# A nanobody on the strands of an Enterococcus DUF4828 protein

The starting design is a 114-residue nanobody whose three binding loops lie against the β-strands of its target, a DUF4828 domain-containing protein from Enterococcus. All structures and binding outcomes here come from computation, not from measurement.

Target sequence: MRKKIIYVLFAFIATLAGNKVLQHKKKEATNRQLANYFGTWFFTDDMQKKHTLTITNAYDFSLDQQSLETMLVEATPEKLIVRDQYGFYLIVSSKEMTFYDESADTTYLLYK

Starting nanobody: QVQLVESGGGLVQVGGSLRLSCVVSGSDFSKSILGWYRQAPGKRREMVADIFTNGSTIYAGSVKGRFTISRDNAKKTSYLQMNNVKPEDTGVYYCRLLNWTAYWGQGTQVTVSS

A model of the two together, with the target as the first chain:
């Protein structure tokens, strides 16, 4: 009985430790995917003018080096949504590599 | 095609209540942010309320405590419950759906009379 209880406890502890390791690896993979949003991106408007979008690791947005105060609404590997200080939404799609600016009602293609 | 149809507007007495509805078709409603905006004559369209996909909400300060936004994902419908209405609540109320871009309804008139 004592040996069976010890095996059950070790199996239980190993299972819990294994689950924690798997969750940590999954969180690290998600964090790496979210980090793909960060940095300086370029986009071209309808008048063929080139602009920059900078996203920090705090999800602060800057357009043409003009900082926006943003509230994070959603951050997934596929979709980033923030709300700026003027109440407009900014939506980045990692799948399509696009940036929707609600204040301009326009979707731009992002490139580096 | 995404379509938004507002209903429930009309005349309401000061201090009264009114419920607006917005039925959405042609979109993934459950993954969209729903909002209500309003525009009084001679003024800019302003945000009234947003409801996020997780059910959390944001309100304009002028309506907080009086208005309630809600959503029914099964019916693809957004609601704005307007309580204790004031003359300054008069205007055209627009439903907005936000997914990858913004979509707007045609608007429904709300007129608050004394």
């Amino acid at each position: 009985m004592r040996k069976k209880i010890i095996y059950v406890l070790f199996a239980f502890i190993a299972t819990l430790a294994g689950n924690k390791v798997l969750q940590h690896k999954k969180k690290e993979a998600t964090n790496r995917q979210l980090a793909n949003y960060f940095g300086t991106w370029f986009f071209t408007d309808d008048m063929q003018k080139k602009h920059t979008l900078t996203i920090t690791n705090a999800y602060d947005f800057s357009l043409d080096q003009q900082s926006l105060e943003t509230m994070l609404v959603e951050a997934t590997p596929e979709k980033l949504i923030v709300r700026d200080q003027y109440g407009f939404y900014l939506i980045v799609s990692s799948k399509e590599m696009t940036f929707y600016d609600e204040s301009a009602d326009t979707t731009y293609l992002l490139y580096k | 095609q995404v379509q938004l149809v507002e209903s429930g507007g009309g005349l309401v007495q000061v201090g009264g209540s009114l419920r607006l509805s917005c039925v959405v078709s042609g979109s993934d409603f459950s993954k969209s942010i729903l909002g209500w905006y309003r525009q009084a004559p001679g003024k800019r369209r302003e945000m009234v309320a947003d409801i996020f996909t997780n059910g959390s909400t944001i309100y304009a300060g002028s309506v907080k405590g009086r208005f309630t936004i809600s959503r029914d994902n099964a019916k693809k419908t957004s609601y704005l419950q307007m309580n204790n209405v004031k003359p300054e609540d008069t205007g055209v109320y627009y439903c907005r759906l936000l997914n990858w871009t913004a979509y707007w309804g045609q608007g429904t008139q709300v007129t608050v009379s004394s």

Residues are numbered sequentially along each chain, without an antibody numbering scheme. The binder's I33, D50, F52 and L98 gather around target Y89, while its I58 rests on target M71. In CDR3, R96 forms a salt bridge with target E102, N99 hydrogen-bonds to target K79, and W100 lies across target K79, I91 and S93. The binder's T101 and A102 meet target Y100.

Each variant is compared with the parent, the best design up to that point.

## CDR3 beside target E102 and K79

What happens when R96E reverses a charge in CDR3? Predicted affinity decreases sharply. The arginine pairs with target E102, whereas the glutamate variant has no reliable modelled pose. Putting one negative charge opposite another probably turns attraction into repulsion.

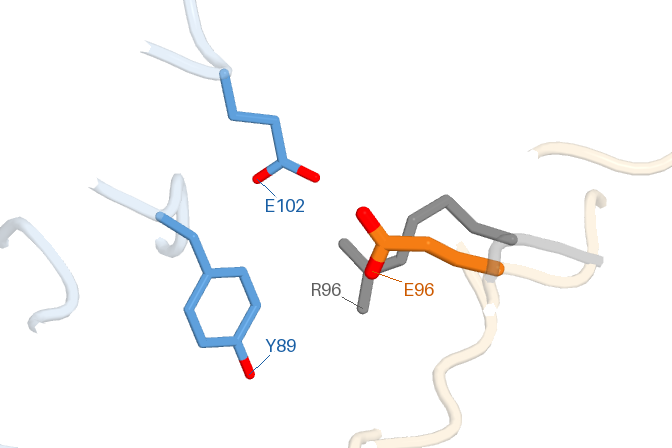
R96E is shown near target Y89 and E102, with the old side chain in gray, the new one in orange and the target's residues in blue. The close-ups each come from a single predicted structure, whose polar contacts are dashed; the text counts only contacts that most of the models share.

How does N99H fare, further along the same loop? It outperforms the parent in silico. Histidine keeps a hydrogen bond to target K79 and adds a backbone hydrogen bond there, which may seat the loop more securely. N99H is carried forward.

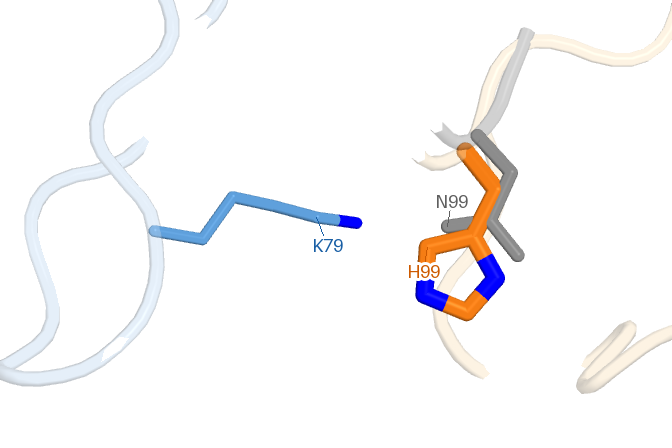
N99H is shown beside target K79.

## CDR1 and CDR3 around target Y89

Can CDR1 take a proline, as in I33P? This variant underperforms badly in silico. Isoleucine lies against target I81 and Y89, but with proline the complex cannot be modelled with confidence. Proline offers less reach and constrains the backbone, and either could disturb this hydrophobic contact.

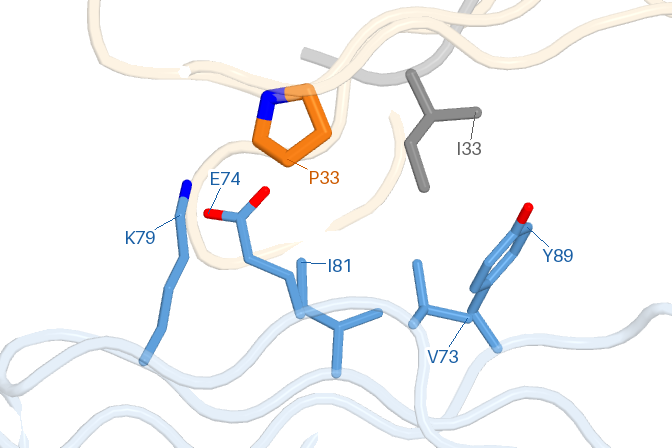
I33P is shown with target V73, E74, K79, I81 and Y89.

What about a larger side chain there, with I33F? Predicted affinity decreases. Phenylalanine still touches target I81 and Y89 and also reaches target V73. Elsewhere, the binder's Y37 gains a hydrogen bond to the backbone of target G87, its R96 meets target Y89, and its A102 meets target E102. These gains do not explain the loss, although they suggest that the ring shifts the fit.

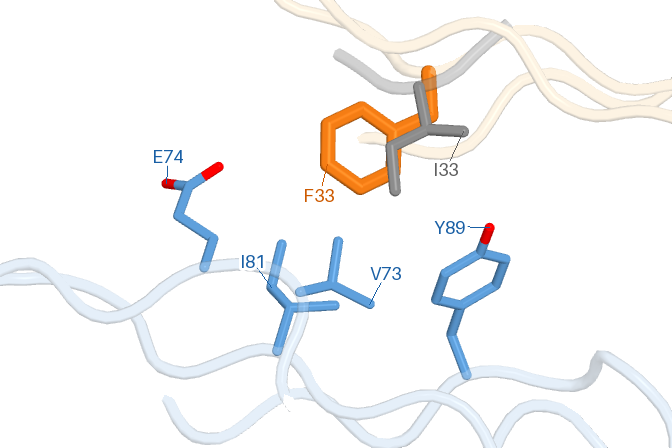
I33F is shown with target V73, E74, I81 and Y89.

What does L98Y do in CDR3? It brings a large drop in predicted affinity. Leucine nestles against target Y89 and I91, and with tyrosine no dependable pose emerges. A rigid, bulkier ring may not fit the space that leucine fills.

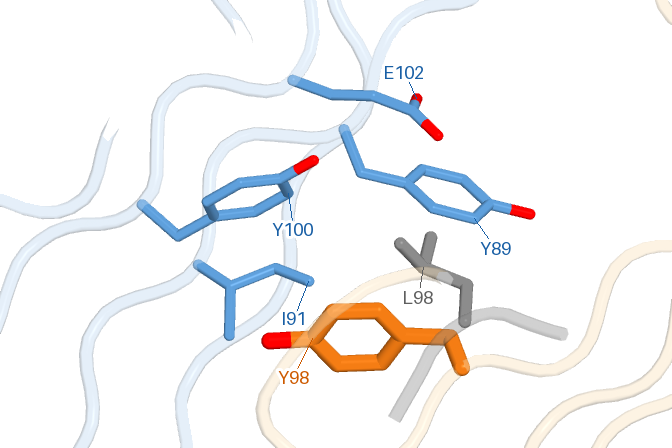
L98Y is shown with target Y89, I91, Y100 and E102.

## The contacts with target R83, I81 and Y89

Does it matter if I58T makes a CDR2 residue smaller and more polar? In silico, the variant falls far below the parent. In the current parent, I58 rests against target R83, and threonine only grazes that residue. The binder's W100 also trades target I91 for E78, while its A102 settles against target Y100. Lost nonpolar contact at position 58 may therefore alter the fit as far away as CDR3.

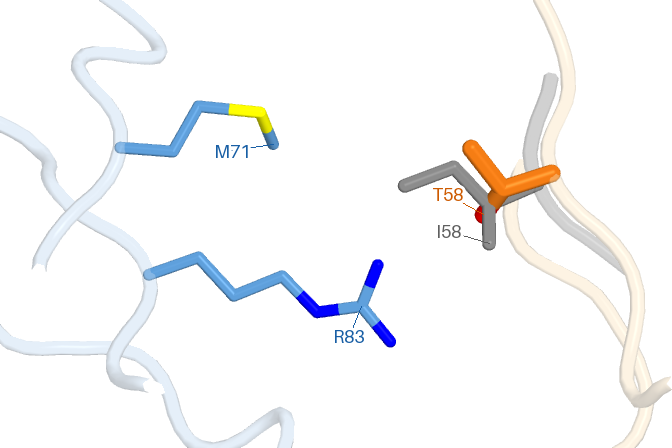
I58T is shown near target M71 and R83.

And if I58D puts a negative charge in that position? The variant underperforms in silico. Aspartate forms a salt bridge with target R83, and the binder's D50 gains one too. Charged groups give up favorable interactions with water when they pair, so these bridges may not repay the loss of isoleucine's packing.

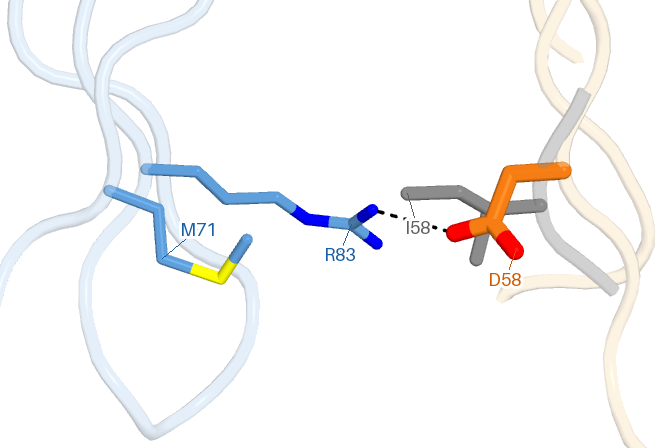
I58D is shown near target M71 and R83.

Back in CDR1, how much difference does I33V make? Predicted affinity falls steeply. Only one carbon shorter, valine loses target I81 and scarcely reaches target Y89. The binder's W100 again loses target I91, although its A102 gains contact with target Y100. Together with proline and phenylalanine, this suggests that the site is selective for isoleucine's size and shape.

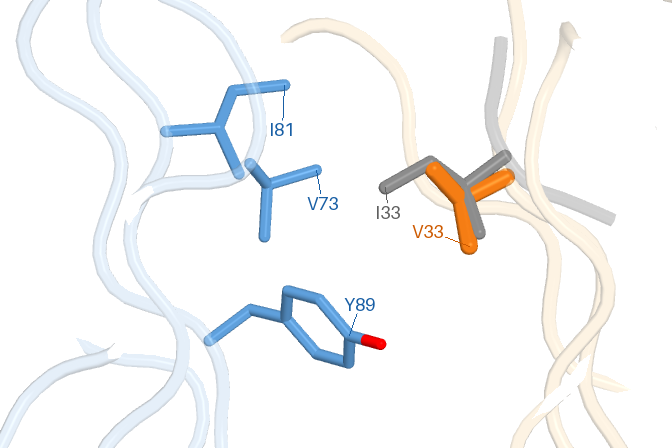
I33V is shown with target V73, I81 and Y89.

What does the same shortening do in CDR2, with I58V? Here too, predicted affinity decreases. Isoleucine's contact with target R83 disappears, and valine finds no lasting replacement. All three substitutes are shorter than isoleucine, so nonpolar reach seems to matter, though it does not explain why threonine fares worst.

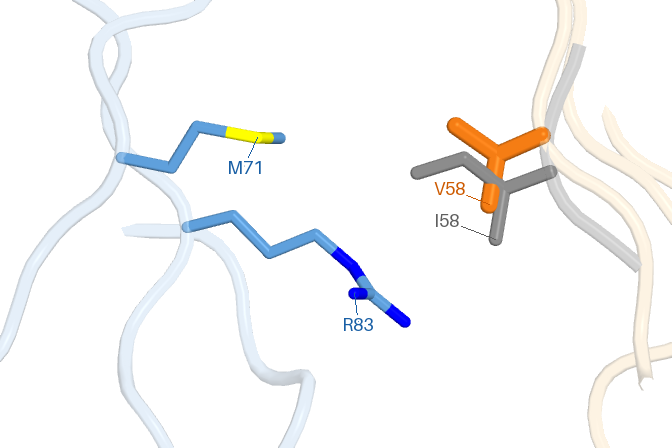
I58V is shown near target M71 and R83.

## The aromatic residues of CDR2 and CDR3

What comes of adding a hydroxyl group in CDR2 through F52Y? Predicted affinity increases. Phenylalanine touches target M71, V73 and Y89. Tyrosine gives up M71, keeps the other two and adds a hydrogen bond to Y89.

That bond plausibly accounts for the gain, which comes even though the binder's H99 and A102 lose their backbone hydrogen bonds to target K79 and Y100, respectively. The parent now carries F52Y+N99H.

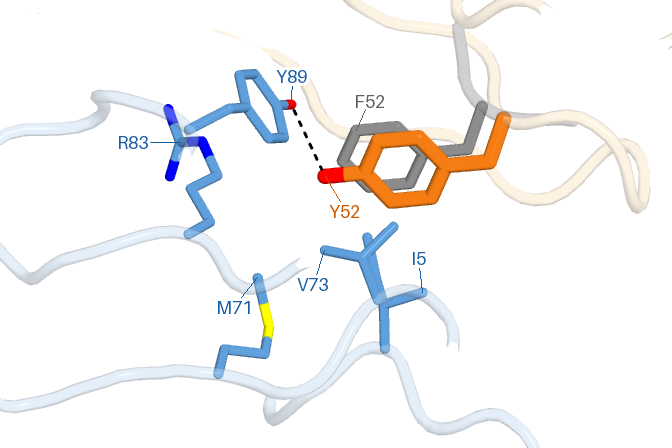
F52Y is shown with target I5, M71, V73, R83 and Y89.

How does tyrosine do in CDR3, as H99Y? It underperforms the parent in silico. In this parent, histidine only brushes target K79 and I91. Tyrosine packs against K79 and makes a backbone hydrogen bond there, and the binder's A102 regains its backbone bond to target Y100. However, the binder's K31 loses a backbone hydrogen bond to target K79. The larger ring may help its own loop at the expense of CDR1, but the contacts alone do not settle the cause.

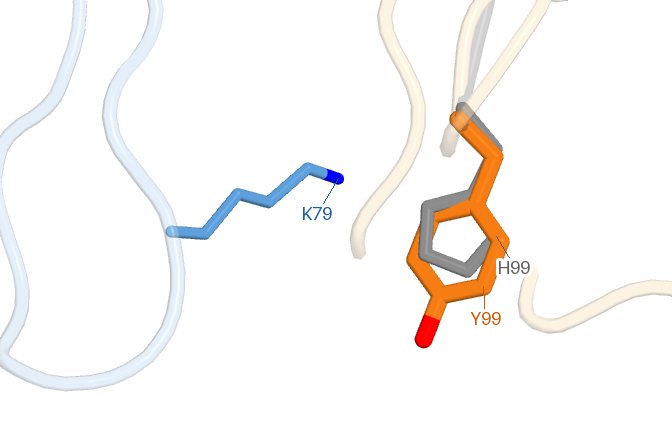
H99Y is shown beside target K79.

Next door, what follows when W100E replaces a ring with an acid? Predicted affinity goes down. Tryptophan spreads over target K79, I91 and S93, whereas glutamate makes only glancing contact with target I91, S93 and Y100. The binder's I33 also loses target Y89, and its I58 loses target R83. The broad ring probably helps steady the other loops as well as covering its own patch.

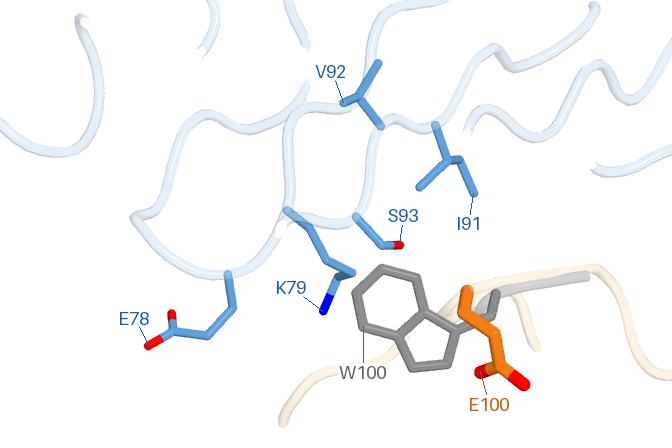
W100E is shown with target E78, K79, I91, V92 and S93.

Can a small polar residue stand in for the CDR2 ring, as in Y52N? The result is a large decrease in predicted affinity. Asparagine loses both the packing and the hydrogen bond with target Y89, and hardly meets target V73. The binder's L98 and A102 gain contacts with target Y100, apparently without making up the difference. With phenylalanine workable and tyrosine preferred, the ring seems to provide the foundation and the hydroxyl a refinement.

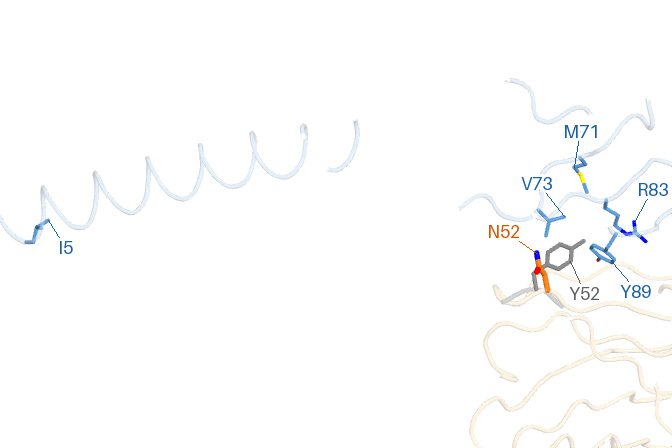
Y52N is shown with target I5, M71, V73, R83 and Y89.

## CDR3 near target Y89 and E102, and the CDR2 turn

What if position 98 receives a ring with no hydroxyl, through L98F? The variant underperforms by a wide margin in silico. In place of leucine's fit against target Y89 and I91, there is again no trustworthy pose. Since tyrosine and phenylalanine fare alike, aromatic bulk or shape is a likelier obstacle than polarity.

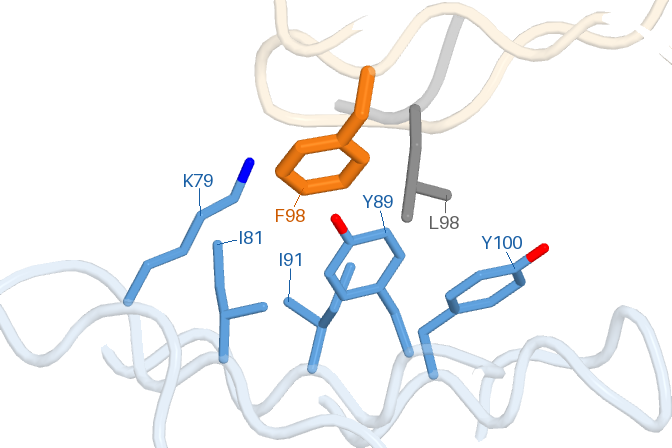
L98F is shown with target K79, I81, Y89, I91 and Y100.

How does R96K, an exchange of one positive residue for another, compare? It outperforms the parent in silico. Lysine preserves the salt bridge with target E102, and the binder's A102 recovers its backbone hydrogen bond to target Y100. The charge that R96E reversed is retained, while the slimmer end group may let the loop settle better. R96K joins the parent.

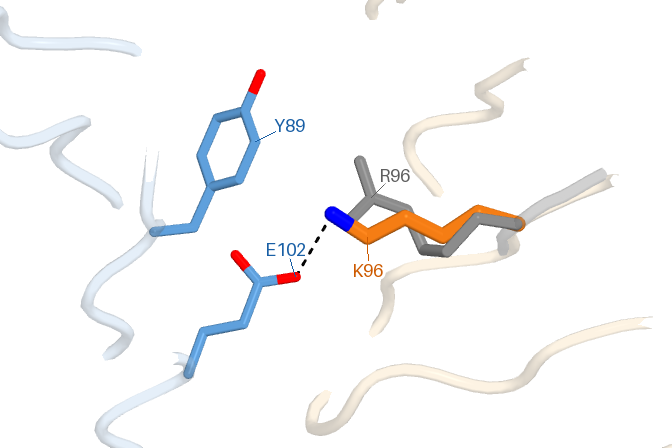
R96K is shown near target Y89 and E102.

What does G55L do in the CDR2 turn? Predicted affinity stays about the same. Neither glycine nor leucine keeps in contact with the target, so the added hydrophobic group appears to have nothing to pack against. The parent keeps its glycine.

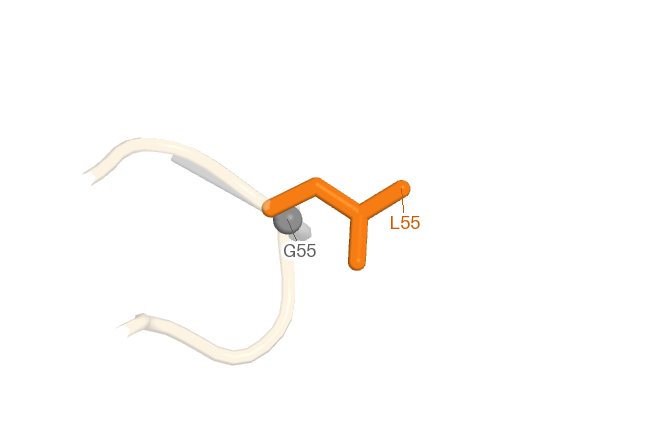
G55L is shown with no target residue close enough to be drawn.

## The resulting interface

The best design is F52Y+R96K+N99H. It far outperforms the starting nanobody in silico, and its interface is modelled with confidence. In this model, the binder's K31 and H99 both make backbone hydrogen bonds with target K79.

Final nanobody: QVQLVESGGGLVQVGGSLRLSCVVSGSDFSKSILGWYRQAPGKRREMVADIYTNGSTIYAGSVKGRFTISRDNAKKTSYLQMNNVKPEDTGVYYCKLLHWTAYWGQGTQVTVSS

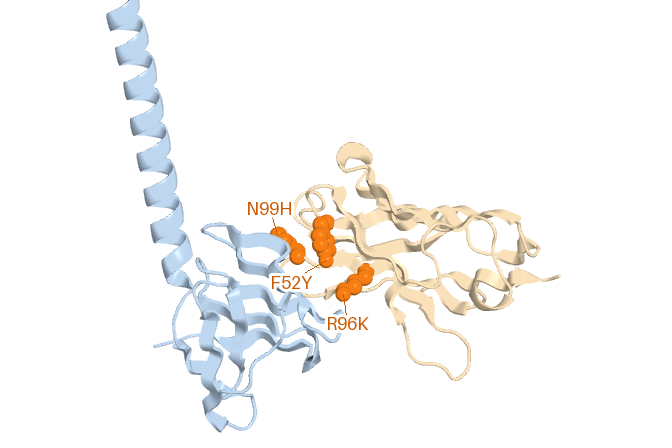
The whole final complex is shown with the target in pale blue, the binder in pale orange and the side chains that differ from the start as orange spheres.

## What this target wants from a binder

The predictions favor a closely fitted surface around target Y89 and its hydrophobic neighbors. On the binder, that means isoleucine at 33, leucine at 98, and tyrosine at 52 to combine packing with a hydrogen bond. The binder's D50 also hydrogen-bonds to target Y89, though no variant tests it.

Around that center, they favor isoleucine at binder position 58 against target R83, histidine at 99 beside target K79, and tryptophan at 100 across target K79, I91 and S93. Binder position 96 does best with a positive charge facing target E102, and lysine is preferred to arginine.

The predictions argue against acids at binder positions 58, 96 and 100, shorter side chains at 33 and 58, proline at 33, and removal of the ring at 52. They also disfavor phenylalanine at 33, either ring tried at 98, and tyrosine at 99. Added contacts, even salt bridges, do not by themselves raise predicted affinity: the favored changes keep the chemistry of an existing contact and refine its fit.